Biochemist: The site centres on a helical lysine, the last of three in a row, in the BRCT domain of Caenorhabditis elegans hsr-9. The binder is an antibody Fv, numbered sequentially along each chain.

Target: IGKNIFTGKVFMLTSANRSNSASVPSMFKKKNLMNFITQNGGIVTEQLNSFQERYSNYEPLLISDTYYRTHKYLAALARGVPCVNNTWLQACGEQGKCVDYTDYVL

Starting design: VH: EVQLQESGPSLVKPSQTLSLTCSVTGDLSEFDFWNWIRKFPGNKLEYMGYILNEDDIHYNPSLKSRISITRDTSKNQYYLQLNSVTTEDTATYYCAREELLIRLDYWGQGTTLTVSS VL: DVLMTQTPLSLPVSLGDQASISCRSSQSVVNFFGDEWLEWYLQKPGQSPKLLIYKVSTRFSGVPDRFSGSGSGTDFTLKISRVEAEDLGVYYCFQEGDDTETFGAGTKLELK

Computed backbone of the complex, before any changes:
């Protein structure tokens, strides 16, 4: 696609580990989200301190596939980082642009 | 440059657990996905699963109840376990690196594991 | 589950021939985000598989331009414009979907 719809943004992904097999499976491999973000100009990190250090000039977002309060979610909240449902990324893909995430905040 | 080497036993008895190690050297990234693939007699390939880190592990649904992929980053080693094996698990097992936005770009040489009593 | 059907299973050629290998999926390989992760791998005798094409049509680094991939949705093709001796071996297509990963059964490219 090559669009820069996520340029200037840095992302961290989180999920609740309780649904790793059961009748409530994850609908997405995190790999597929990372691919989508990266090919559209975004940066992905697995380290919370990177939001304030290496990527301090970027707009931080936490992406979650669940409503559960994970360690990453609580740490992101403490840092003022918005936590947004992963369906926001699907909406961005469908519309070909960076959609306003306000309605997807968890 | 990345190099991968599979190691482990060449023979396992039915109903036991097979355990294989992938040892990796070279320029490694925290965003490298480490995959396991196997090739059956007759040249059919089956994708088994990957690990990025402890929070991002994926298994092929056909193996989900039997497979475990883990790692030890201090040793740059990645481990495959497959429980309750049968002779149908006889295969050559490969580990492979996946770079985000590219795919399986580096493969080990493969190790043949036979399940026989 | 996604089935990948490769045709032909065996493709005898003379050096210099064009070769075409088909890969058909039982359902669209377009994932939830609109991406098509469809790859082609070559395994030469005595070697491990090597990546040729990813994301349908992108050649991996170092792969000669006589290799090209095309297709969309359910129908995909690998073409070799002029077969050379180093191209002989088994070719596999591979799809990576939302929660599935399937190799085709392989196509053996061999001399007549």
């Amino acid at each position: 696609i090559g669009k820069n719809i996520f340029t200037g943004k840095v992302f961290m992904l989180t999920s609740a580990n309780r649904s790793n097999s059961a009748s409530v499976p994850s609908m997405f491999k995190k790999k597929n989200l990372m691919n989508f973000i990266t090919q559209n100009g975004g940066i992905v990190t697995e380290q919370l301190n990177s939001f304030q250090e290496r990527y301090s000039n970027y707009e931080p977002l936490l992406i979650s596939d669940t409503y559960y309060r994970t360690h990453k979610y609580l740490a992101a909240l403490a840092r003022g980082v918005p936590c947004v449902n992963n369906t926001w990324l699907q909406a961005c893909g469908e519309q070909g642009k960076c959609v306003d995430y306000t309605d997807y905040v968890l | 440059e990345v190099q991968l080497q599979e190691s482990g036993p060449s023979l396992v008895k039915p109903s036991q657990t097979l355990s294989l190690t992938c040892s990796v050297t070279g320029d490694l990234s925290e965003f490298d996905f480490w995959n396991w693939i196997r090739k059956f007699p007759g040249n059919k390939l089956e994708y088994m699963g990957y690990i990025l880190n402890e929070d991002d592990i994926h298994y092929n649904p056909s193996l989900k109840s039997r497979i475990s992929i883990t790692r030890d980053t201090s040793k740059n080693q990645y481990y495959l376990q497959l429980n309750s094996v049968t002779t149908e698990d006889t295969a050559t097992y490969y580990c492979a690196r996946e770079e985000l936005l590219i795919r399986l770009d580096y493969w080990g040489q493969g190790t043949t594991l036979t399940v026989s009593s | 589950d996604v089935l990948m059907t490769q045709t032909p299973l065996s493709l005898p050629v003379s050096l210099g021939d064009q070769a075409s290998i088909s890969c058909r999926s039982s359902q669209s390989v377009v994932n939830f985000f609109g991406d098509e992760w469809l790859e082609w791998y070559l395994q030469k005798p005595g070697q491990s598989p090597k990546l040729l094409i990813y994301k349908v049509s992108t050649r991996f680094s170092g792969v000669p331009d006589r290799f090209s991939g095309s297709g969309s949705g359910t129908d995909f093709t690998l073409k070799i414009s002029r077969v050379e001796a180093e191209d002989l071996g088994v070719y596999y297509c591979f799809q990576e979907g939302d929660d599935t990963e399937t190799f085709g059964a392989g196509t053996k490219l061999e001399l007549k």

Structural biologist: That is target K31, which lies near VH E98 and VL E96. Every structure and binding outcome here is computed, and nothing is measured.

Biochemist: With the starting design as our template, does VH F31L/L101Y with VL F33M/G97R give better affinity?

Structural biologist: No, predicted affinity is about equal. VH Y101 trades a hydrogen bond to target N35 for one to the T38 backbone, while VH L31 packs against target M34 and V44. VL R97 loses glycine's backbone bonds, but VL M33 still covers target L33 and F36.

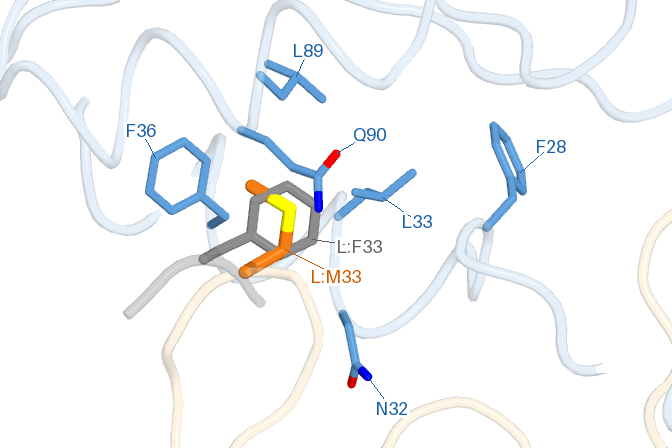
VL F33M near target L33, F36 and Q90, with the old side chain gray, the new one orange and target residues blue. These views use one predicted model apiece and draw its polar contacts as dashes; the description keeps to bonds found in a majority of the models.

Biochemist: Which way does binding move with VH F31Y?

Structural biologist: Neither way, in the prediction. Both rings lie against target V44, T45 and E46, so the hydroxyl seems to add little.

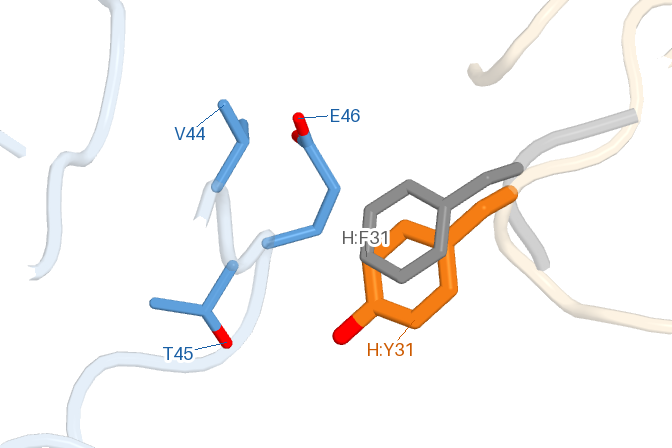
VH F31Y beside target V44, T45 and E46.

Biochemist: VH D56T/E98V with VL N31D/D35F: good idea or bad?

Structural biologist: Bad; predicted binding drops sharply. VH T56 still meets target K30 and VL F35 rests on target Q39, but VH V98 cannot form the salt bridge to target K31. VH L101 also releases target N35. No single change can be blamed.

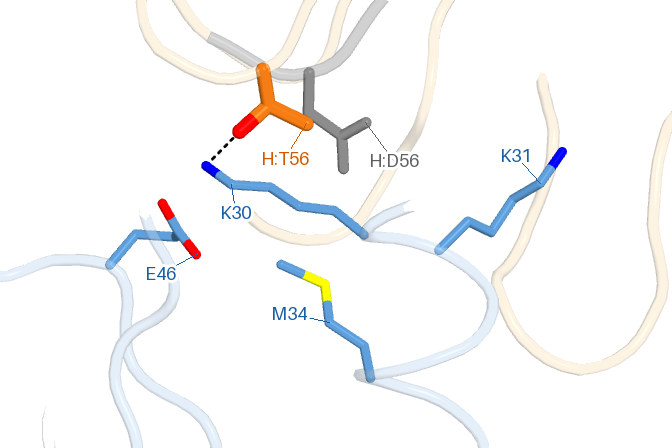
VH D56T with target K30, K31, M34 and E46.

Biochemist: Does VH Y50A/L100A leave binding unchanged?

Structural biologist: No, modelled binding falls steeply. The tyrosine lies against target K31 and the leucine against M34 and N35, so alanines probably leave gaps. The variant has no reliable pose to confirm that.

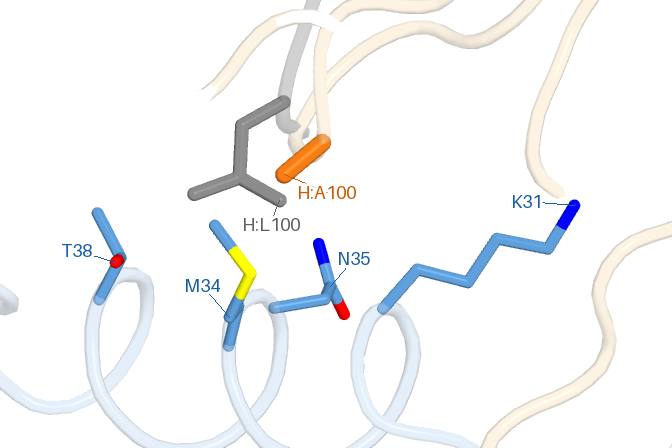
VH L100A with target K31, M34, N35 and T38.

Biochemist: Is complex formation favoured by VL F33L/D35L/G97V/D98G?

Structural biologist: It is predicted to be strongly disfavoured. VL L33 covers less of the target than the ring does, and VL V97 loses glycine's backbone bonds to target K29 and N32. Hydrogen bonds from VL D35 and K55 to target Q39 disappear too.

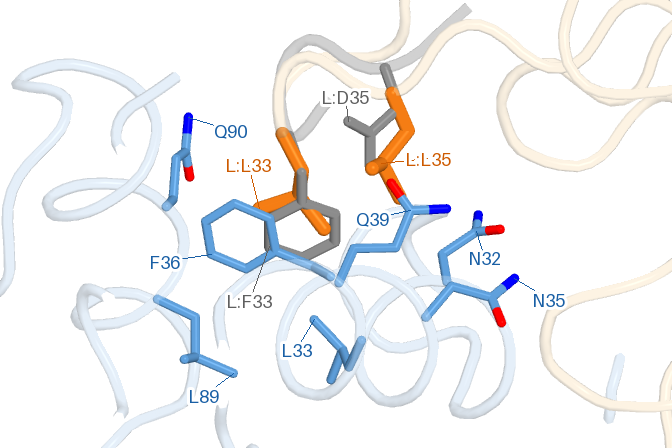
VL F33L/D35L near target L33, N35, F36 and Q39.

Biochemist: Suppose VH E98D goes in. Is binding predicted to drop?

Structural biologist: No, it is predicted to stay level. The shorter acid in CDR-H3 still forms a salt bridge with target K31.

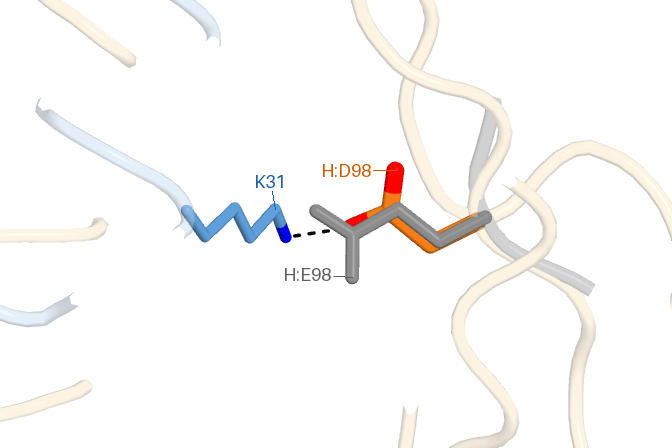
VH E98D beside target K31.

Biochemist: Does VH Y50T with VL F32H/T100I/E101I improve affinity?

Structural biologist: No, computed affinity is about the same. The pose shifts, and VL I101 gives up a salt bridge to target K29 for packing on F28, while VH T50 meets target M27. The new packing may offset the losses.

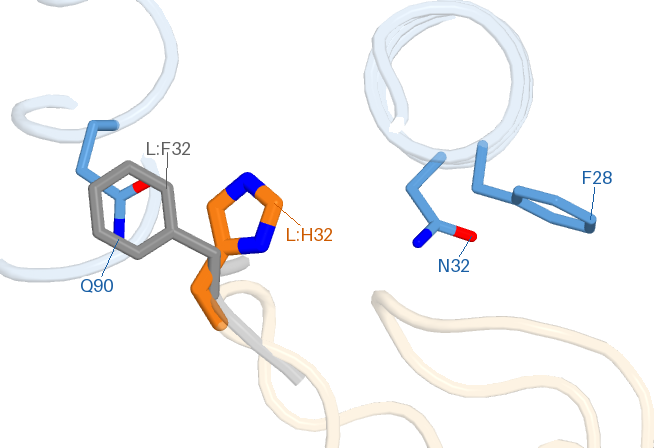
VL F32H near target F28, N32 and Q90.

Biochemist: In which direction does VL E96S take binding?

Structural biologist: Downward; predicted binding weakens. Serine in CDR-L3 loses the salt bridge to target K31 and only grazes K29 and N32. As the sole change, it suggests this charge pair matters.

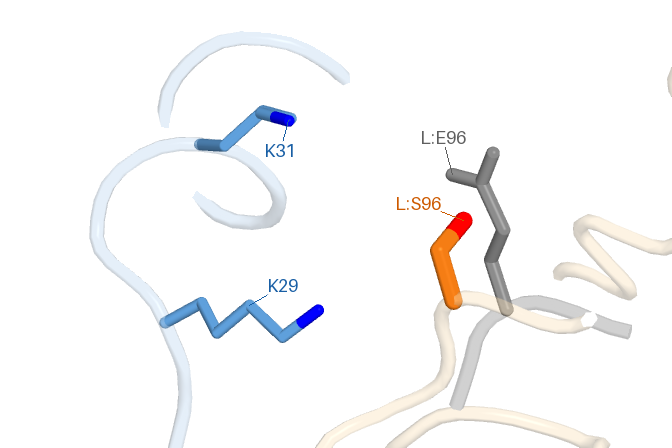
VL E96S with target K29 and K31.

Biochemist: Is VH R103Y with VL F33I/D35I/K55M a good idea?

Structural biologist: No, expected binding drops greatly. It removes a positive charge near target K31, but also the ring against target F36 and the side chains hydrogen-bonded to Q39. The pose is too uncertain to show what replaces them.

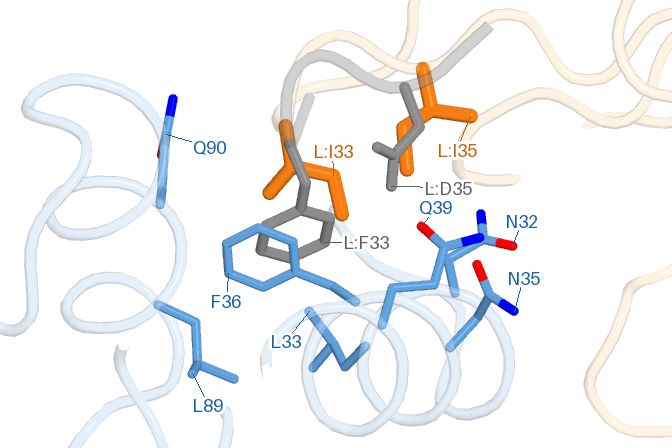
VL F33I/D35I with target L33, F36 and Q39.

Biochemist: Does VH E98S leave binding where it is?

Structural biologist: No, predicted binding rises, and this becomes the template. Serine hydrogen-bonds to target K31 in place of the salt bridge, and VL F32 gains target E94. A small polar partner may suffice with VL E96 nearby, though the contacts don't clearly explain the gain.

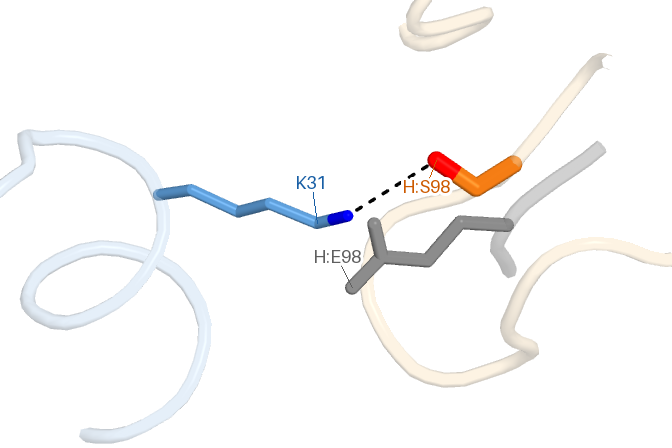
VH E98S beside target K31.

Biochemist: Does VH F31N with VL D35I favour or disfavour the complex?

Structural biologist: It strongly disfavours it, by prediction. VH N31 only brushes target M34, V44 and E46, where phenylalanine packs, and VL I35 loses the hydrogen bond to target Q39 with little packing in return.

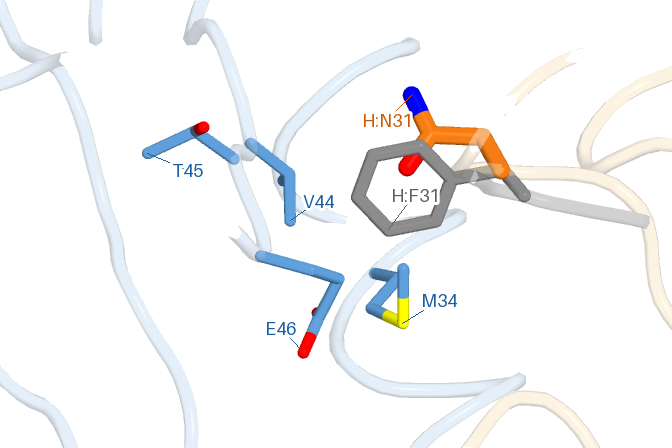
VH F31N near target M34, V44, T45 and E46.

Biochemist: If VH Y50D is introduced, should binding drop?

Structural biologist: Yes, it is predicted to drop a long way. Aspartate hardly reaches target K31, and VH D55 loses target K30 and K72. An opposite charge apparently cannot replace a ring lying along the lysine.

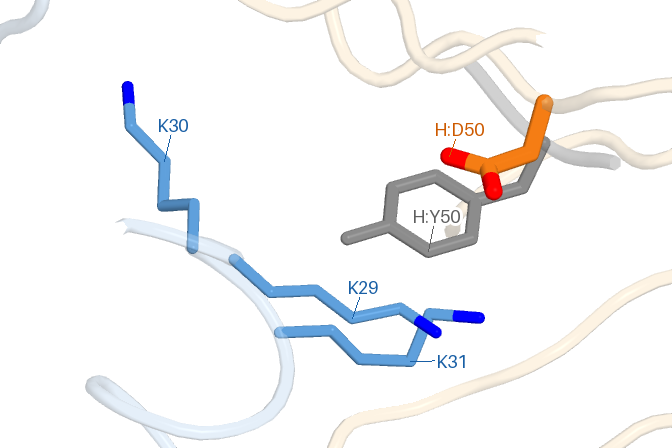
VH Y50D with target K29, K30 and K31.

Biochemist: Does VH F31N/S98E with VL F33Y/D35L beat the template's affinity?

Structural biologist: Yes, predicted affinity is better, making this the template. VL Y33 hydrogen-bonds to the target M27 backbone while covering L33 and F36, and VL L35 leans on target Q39. VH N31 now bonds to the target V44 backbone, and VH E98 restores the bridge to target K31. VH F31N and VL D35L also appear in losing trials, so the credit belongs to the combination.

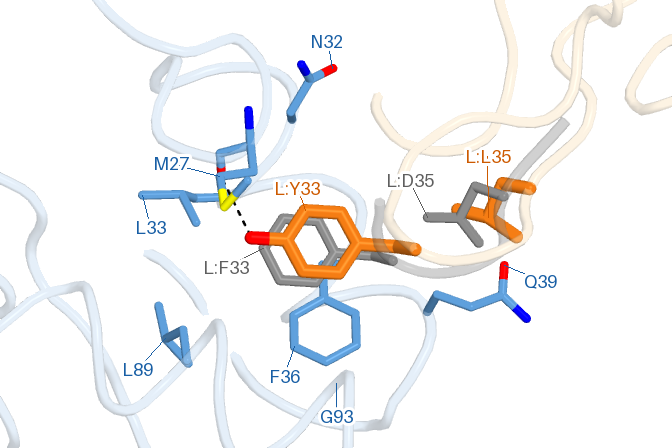
VL F33Y/D35L near target M27, L33, F36 and Q39.

Biochemist: Where does binding go with VH N53S/I57M/E98D/L101V?

Structural biologist: Sharply downward in the model. The pose shifts, and the shorter VH V101 keeps target T38 but loses N35 and Q39. Since VH E98D alone is neutral on the starting design, valine is a likelier cause, though unproven.

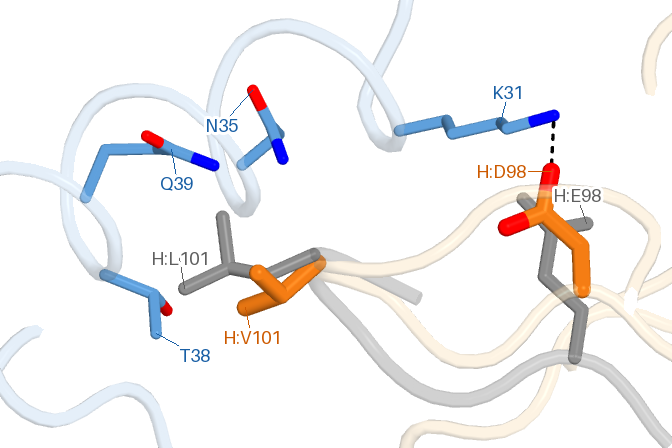
VH L101V/E98D with target K31, N35, T38 and Q39.

Biochemist: VH L52D: good or bad for binding?

Structural biologist: Bad; predicted binding falls heavily. Aspartate gains a salt bridge to target K30, but gives up packing on M34 and sits near the acidic E46 as the pose shifts. In this setting, repulsion may outweigh the bridge.

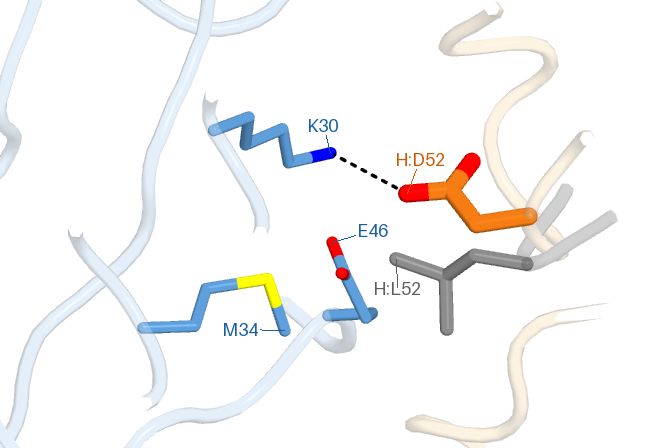
VH L52D near target K30, M34 and E46.

Biochemist: Does VH D32L/L52D leave binding unchanged?

Structural biologist: No, predicted binding goes up, and both changes join the template. VH D52 pairs with target K30, now without crowding E46, and the VH N31 backbone bonds to target E46. VH D32L is all that separates this from the previous trial, yet neither residue there holds a lasting target contact. Removing a nearby acid may help the loops accommodate the new one.

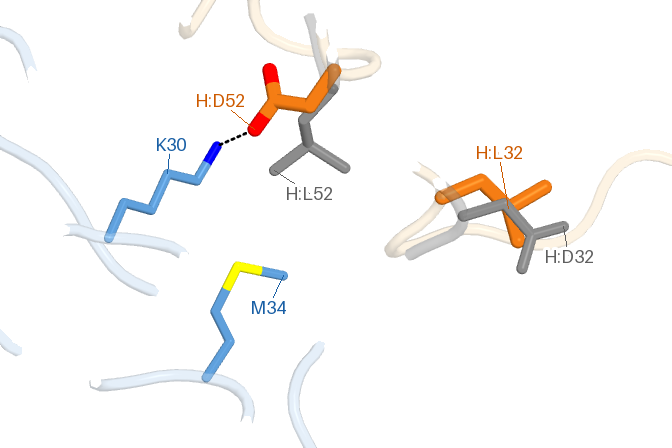
VH D32L/L52D with target K30 and M34.

Biochemist: Which design comes out best overall?

Structural biologist: That one, predicted to bind far better than the start. It carries VH F31N/D32L/L52D and VL F33Y/D35L, with VH E98 restored.

Final design: VH: EVQLQESGPSLVKPSQTLSLTCSVTGDLSENLFWNWIRKFPGNKLEYMGYIDNEDDIHYNPSLKSRISITRDTSKNQYYLQLNSVTTEDTATYYCAREELLIRLDYWGQGTTLTVSS VL: DVLMTQTPLSLPVSLGDQASISCRSSQSVVNFYGLEWLEWYLQKPGQSPKLLIYKVSTRFSGVPDRFSGSGSGTDFTLKISRVEAEDLGVYYCFQEGDDTETFGAGTKLELK

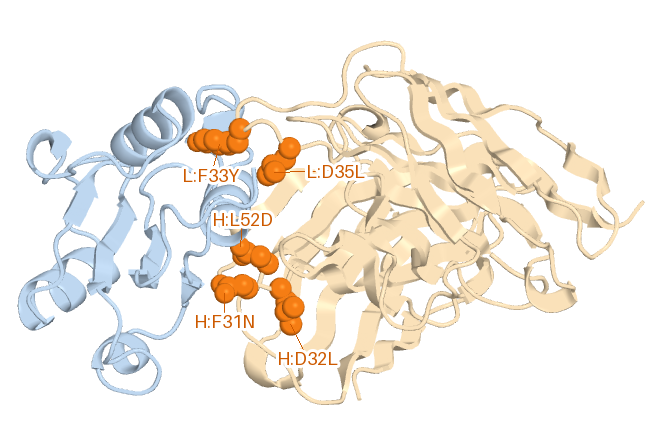
The final complex, with the target pale blue, the binder pale orange and side chains that differ from the start as orange spheres.

Biochemist: So what does this target want from a binder?

Structural biologist: The predictions favour well-placed acids facing its lysines. Target K31 takes VL E96, the ring of VH Y50, and an acid or serine at VH 98. Target K30 takes VH E54 and D52, the latter accompanied by VH L32, and target K29 pairs with VL D99.

Along the target helix from M34 to Q39, they favour leucines at VH 100 and 101. Tyrosine at VL 33 covers the hydrophobic target L33 and F36, and both it and VH N31 can bond to the target backbone, though their benefit appears only in combination.

They argue against removing the VL E96 charge, putting aspartate at VH 50, or adding VH D52 alone beside target E46. On the weaker evidence of grouped changes, they also disfavour shrinking the CDR-H3 leucines.